# Designing a minibinder against ATP synthase subunit delta

The binder covers a mostly helical patch on bacterial ATP synthase subunit delta, where hydrophobic side chains lie among charged and polar ones. It is a 75-residue minibinder that meets this surface mainly through its third helix. All structures and outcomes here are computed predictions, not laboratory measurements.

Target sequence: MASVATLRDLTEALLQASKEEGKLDRVTSDLERFLGLLSSQEEIRNILGSSVYDINVRKEIVSGIGEKAGFDKLTINFLKLVIELGKIKALVKSEAPFMQKIRKASGKVKAEVTVAVNPSQENLDRIQERLNKLMEKDVEITLKVDPSILGGVIAKVEDKLFDGSIKTQLERIRRILSV

Starting binder: MLEKVKQFAKKAKESGDKKEIKKVIKELDKLVDELVEEAEDDDDDDDDDDFEVFYIVARIVVVIYLLKRYLKKNQ

Each variant is built on the running best, initially the starting binder, and substitutions always refer to the binder.

1. V32L, R59K and Y65F come first. V32 rests against target K68, and Y65 against target E60, I61 and G64. R59 hydrogen-bonds to target Q41, pairs with E43 and touches I44. Relative to the running best, the predicted interaction is weaker. L32 still meets target K68, but K59 keeps only Q41, F65 loses G64, and binder D29 loses its salt bridge to K68. These losses may outweigh a new contact between binder F54 and target F34.

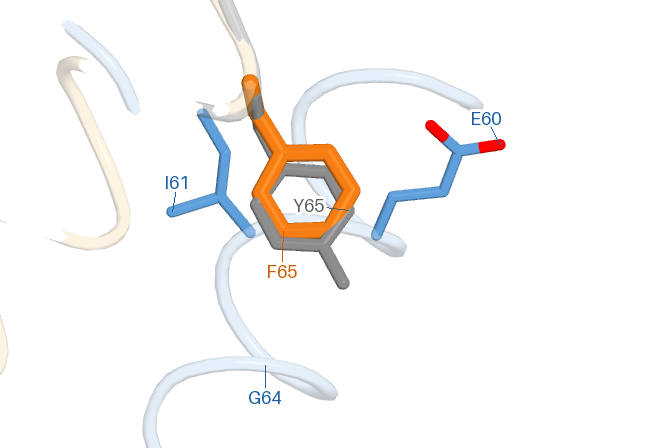
Y65F beside target E60, I61 and G64, with the old side chain gray, the new one orange and target residues blue. Throughout, dashed lines are the polar contacts of just the one model drawn; a bond that most other predictions lack is treated as absent in the text.

2. D29N, A58E and R69F change a salt bridge to target K68, an alanine against target L37 and I65, and an arginine along target Y53 and V57. The binder likely binds far more loosely afterward, and no reliable bound structure emerges. A charged glutamate facing hydrophobic side chains is a plausible culprit, though it is not tested alone.

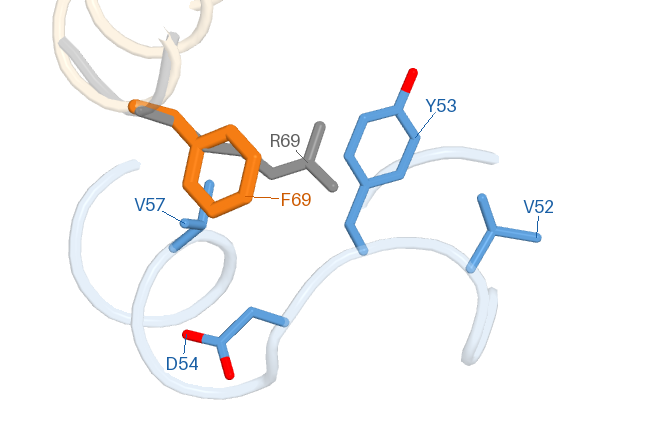
R69F laid onto the earlier design's pose, with target V52, Y53, D54 and V57.

3. V62L enlarges a side chain that touches target I44. The binder is predicted to hold on more loosely than the running best does. Leucine trades I44 for target E43, I47 and I61, while binder Y55 gains a hydrogen bond to the backbone of target G36. Despite its wider reach, leucine may fit this space less well.

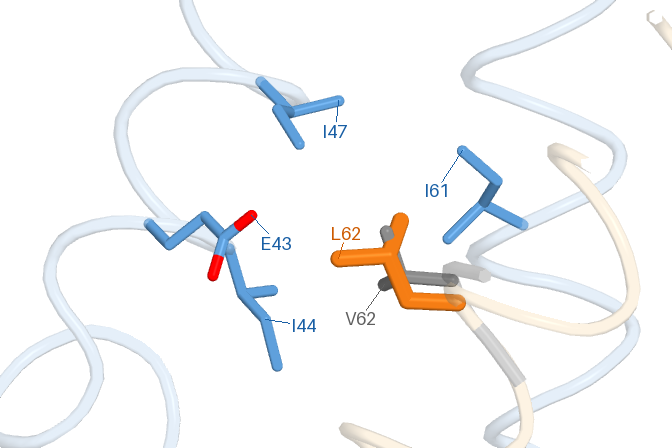
V62L among target E43, I44, I47 and I61.

4. V57A trims a binder valine that only grazes target K68. The computed interaction becomes weaker. Alanine makes no lasting target contact, and binder F54 loses target F71, so the valine may help hold that nearby ring in place.

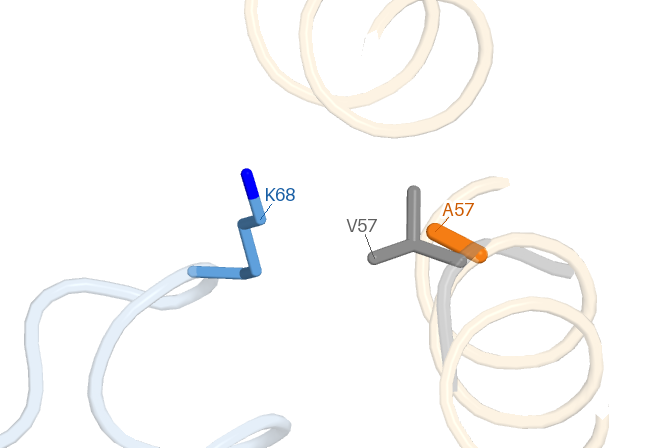
Binder substitution V57A near target K68.

5. F54I, A58L and Y65W alter the middle of the interface. F54 nestles among target R33, L37, I65, A69 and F71, A58 faces target L37 and I65, and Y65 covers target E60, I61 and G64. The binder likely binds much more loosely, with its placement left uncertain. Losing the ring at 54 or crowding position 58 could each contribute.

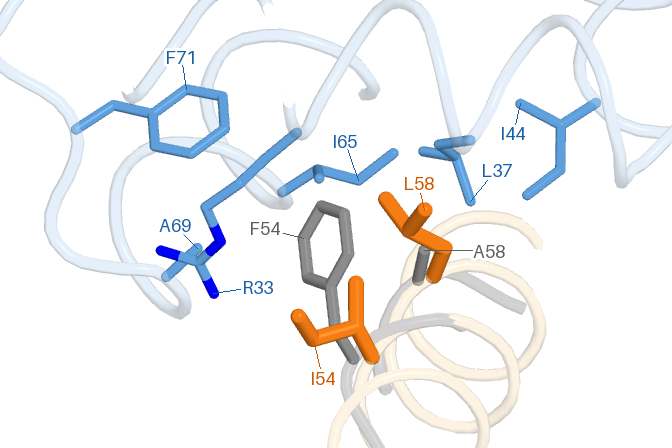
F54I and A58L laid onto the earlier design's pose, with target R33, L37, I44, I65, A69 and F71.

6. F54L, Y55W and L66V replace that same phenylalanine, a tyrosine lying over target G36, L37, S40 and Q41, and a leucine touching target Y53. The modelled hold is far looser than the running best's. No dependable pose is found, perhaps because reshaping both neighboring rings disturbs a broad area of packing.

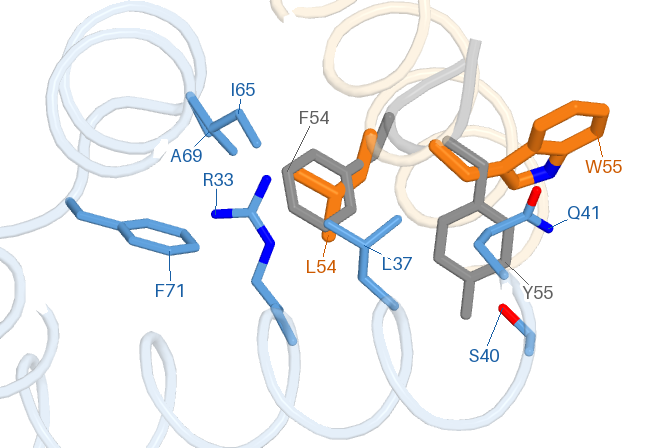
F54L and Y55W with target R33, L37, S40, Q41, I65, A69 and F71.

7. V36A, A58I and R69A change a valine that brushes target K68, the alanine facing target L37 and I65, and the arginine on target Y53 and V57. The predicted interaction is much weaker, and the binder cannot be placed with confidence. Branched isoleucine may be too bulky at 58, while the new alanines offer less surface for packing.

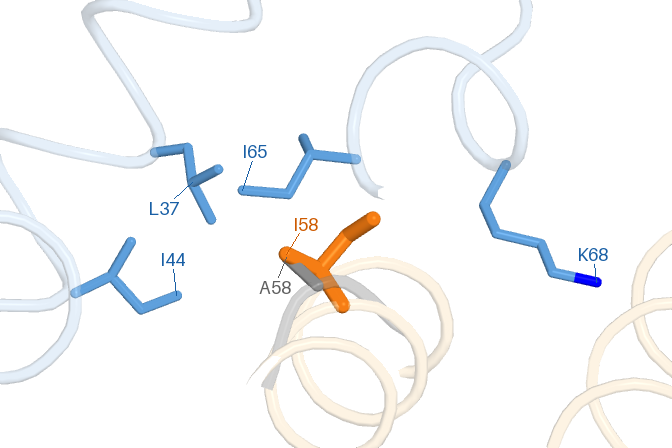
A58I with target L37, I44, I65 and K68.

8. K6E, A58L and L66T alter a salt bridge to target E43, the alanine against target L37 and I65, and the contact with target Y53. The binder likely binds far more loosely, again without a trustworthy pose. Glutamate at 6 could repel target E43. Every variant enlarging A58 has also fared this way, suggesting a tight space, although other substitutions always come along.

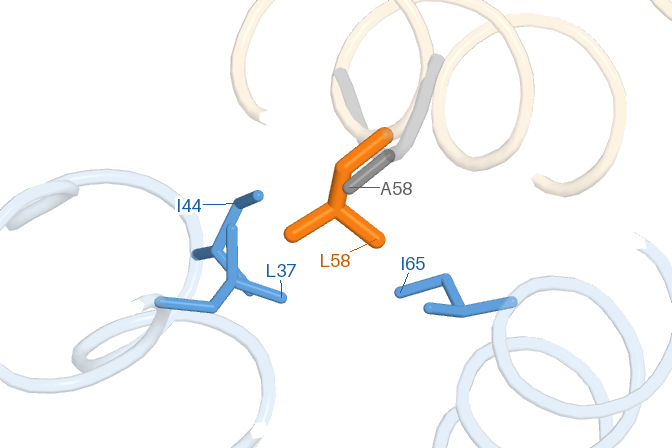
A58L laid onto the earlier design's pose, with target L37, I44 and I65.

9. R69H replaces the arginine lying along target Y53 and V57. The binder is expected to hold on more tightly than the running best does. Histidine keeps target V57 and exchanges Y53 for D54. Its compact ring may settle against this edge more easily than a long, flexible arginine. This variant becomes the running best.

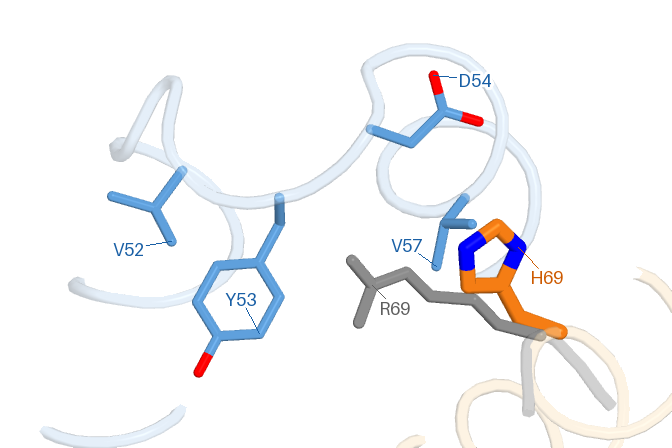
R69H beside target V52, Y53, D54 and V57.

10. D33S, V36F and F54Y change a salt bridge to target K68, a light touch on that lysine, and the ring among target R33, L37, I65, A69 and F71. The computed interaction is far weaker. F36 now leans on target K68, but S33 loses the salt bridge and Y54 loses target I65. The missing charge pair and a hydroxyl in a largely hydrophobic site are both possible causes.

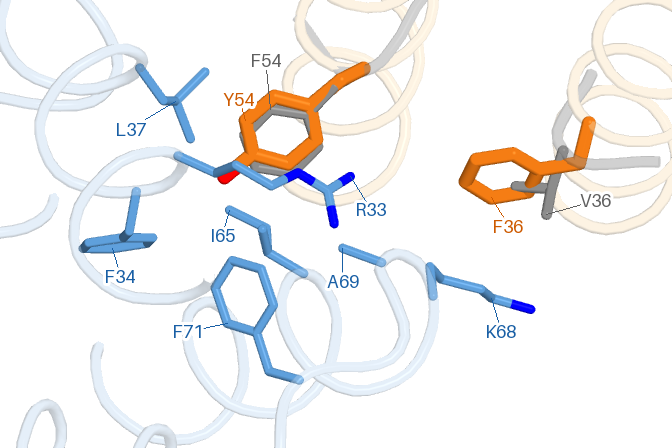
F54Y and V36F with target R33, F34, L37, I65, K68, A69 and F71.

11. Y55Q, V57I and Y65F replace the tyrosine over target G36, L37, S40 and Q41, the valine grazing target K68, and the tyrosine on target E60, I61 and G64. The binder likely binds as before. Q55 hydrogen-bonds to target S40 and Q41, and binder F51 picks up target G36 and L37, perhaps compensating for the lost ring. I57 and F65 keep their predecessors' contacts, while binder R59 loses target I44. The running best stands.

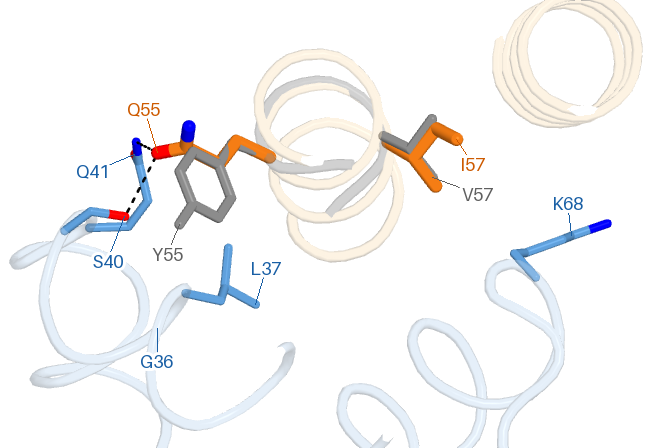
Y55Q and V57I with target G36, L37, S40, Q41 and K68.

12. F51T, V62T and Y65V come next. In the running best, F51 touches target R33, V62 meets target I44 and I61, and Y65 covers target E60, I61 and G64. The predicted hold becomes tighter. Yet T51 leaves the interface, T62 keeps only I61, and V65 loses G64. Binder H69 also loses target D54, and binder K72 its salt bridge to target E60. The contacts do not explain the gain, and all three substitutions are carried forward together.

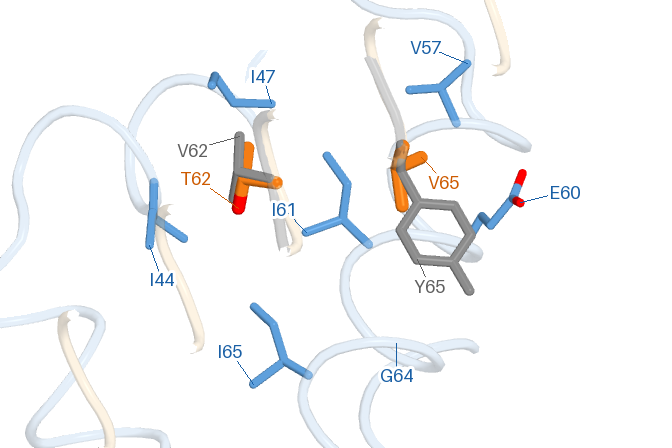
Y65V and V62T with target I44, I47, V57, E60, I61, G64 and I65.

13. D50K and V53T change residues with no stable target contact, while R59N replaces the arginine engaging target Q41, E43 and I44. Relative to the running best, the modelled interaction is stronger. K50 and T53 stay off the target. N59 gives up the E43 salt bridge but keeps the Q41 hydrogen bond and I44 contact. A short amide may do that job with less flexibility, or K50 may ease repulsion in the binder's aspartate-rich stretch. All three join the running best.

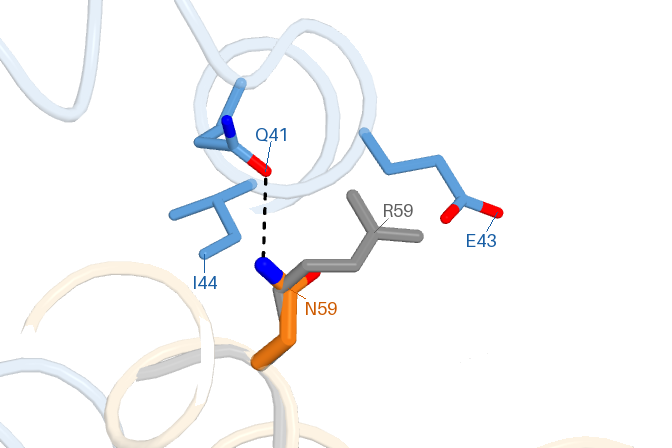
R59N beside target Q41, E43 and I44.

14. D47E, V61I and L66F enlarge an aspartate away from the interface, a valine on target G64 and I65, and the leucine on target Y53. The binder likely binds about as it did. E47 stays clear, I61 adds target K68, F66 adds target I47 and V57, and binder V65 also reaches target V57. Binder F54 loses target F71, which may offset those gains. None is kept.

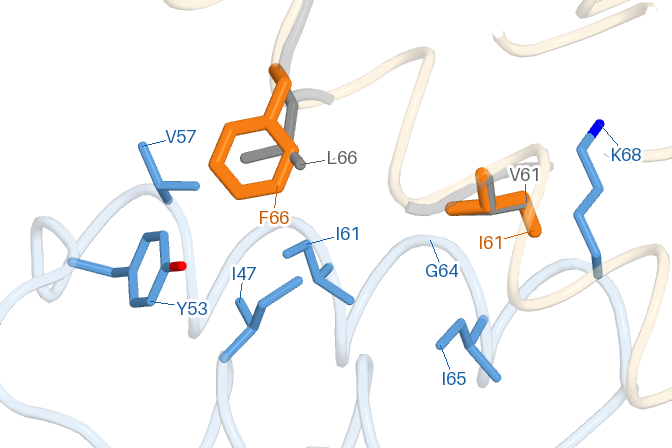
V61I and L66F with target I47, Y53, V57, I61, G64, I65 and K68.

15. E27K reverses a charge on the second helix that has no regular partner on the target. The binder is predicted to hold on about as tightly as the running best does. Lysine finds no partner either, which probably explains why, and it is not adopted.

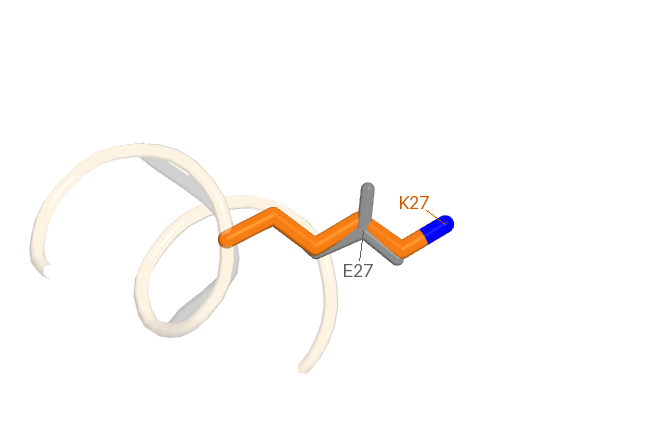
E27K, with no target residue close enough to draw.

16. F54L, V57A and H69K replace the ring among target R33, L37, I65, A69 and F71, the valine skimming target K68, and the histidine on target V57. The predicted interaction is weaker. K69 keeps its predecessor's contact, but A57 has none and L54 retains only target R33. Lost hydrophobic packing is a likely cause, though V57A was also unfavorable alone.

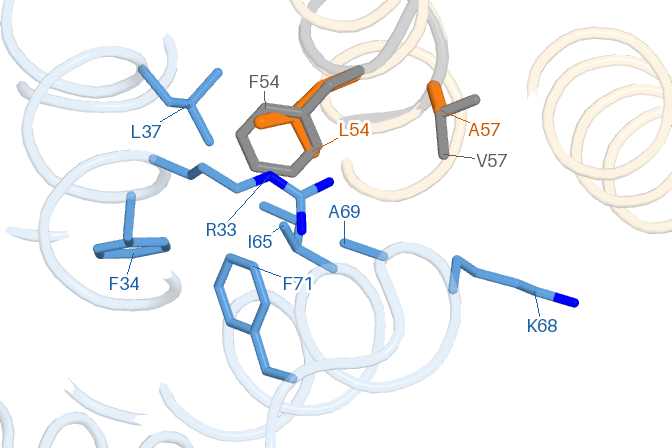
F54L and V57A with target R33, F34, L37, I65, K68, A69 and F71.

The best design overall is variant 13, carrying D50K, F51T, V53T, R59N, V62T, Y65V and R69H. It is predicted to bind far more strongly than the starting binder, with a confidently modelled interface.

Final binder: MLEKVKQFAKKAKESGDKKEIKKVIKELDKLVDELVEEAEDDDDDDDDDKTETFYIVANIVTVIVLLKHYLKKNQ

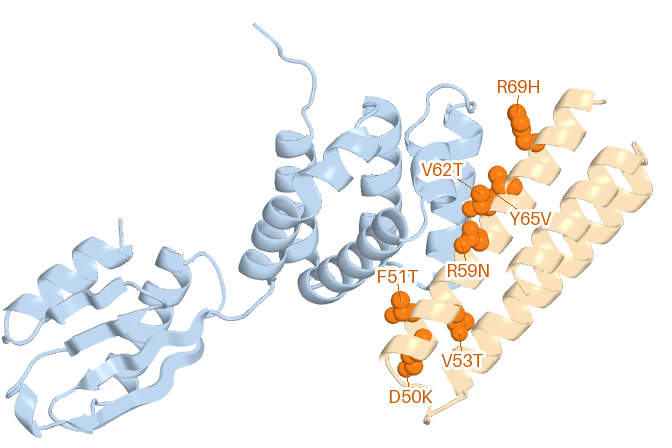
The final complex, with the target pale blue, the binder pale orange and side chains that differ from the start as orange spheres.

For this target, the predictions favor a helix with phenylalanine at binder position 54, among target L37, I65, A69 and F71, and a small alanine at 58. Every variant changing either fares worse, though neither is changed alone. Binder V57 appears to support this packing, and V61 extends it over target G64 and I65. Position 55 covers target L37, S40 and Q41 with tyrosine, and may also accept glutamine.

Further along the binder, the predictions favor compact side chains: histidine at 69 and, as parts of combined changes, asparagine at 59, threonine at 62 and valine at 65. Hydrophobic L66 meets target Y53, while binder K6 and D33 keep salt bridges to target E43 and K68. The changes to avoid, by these predictions, are added bulk at 58 or 62, alanine at 57 and replacement of F54. Extra contacts alone do not promise tighter predicted binding.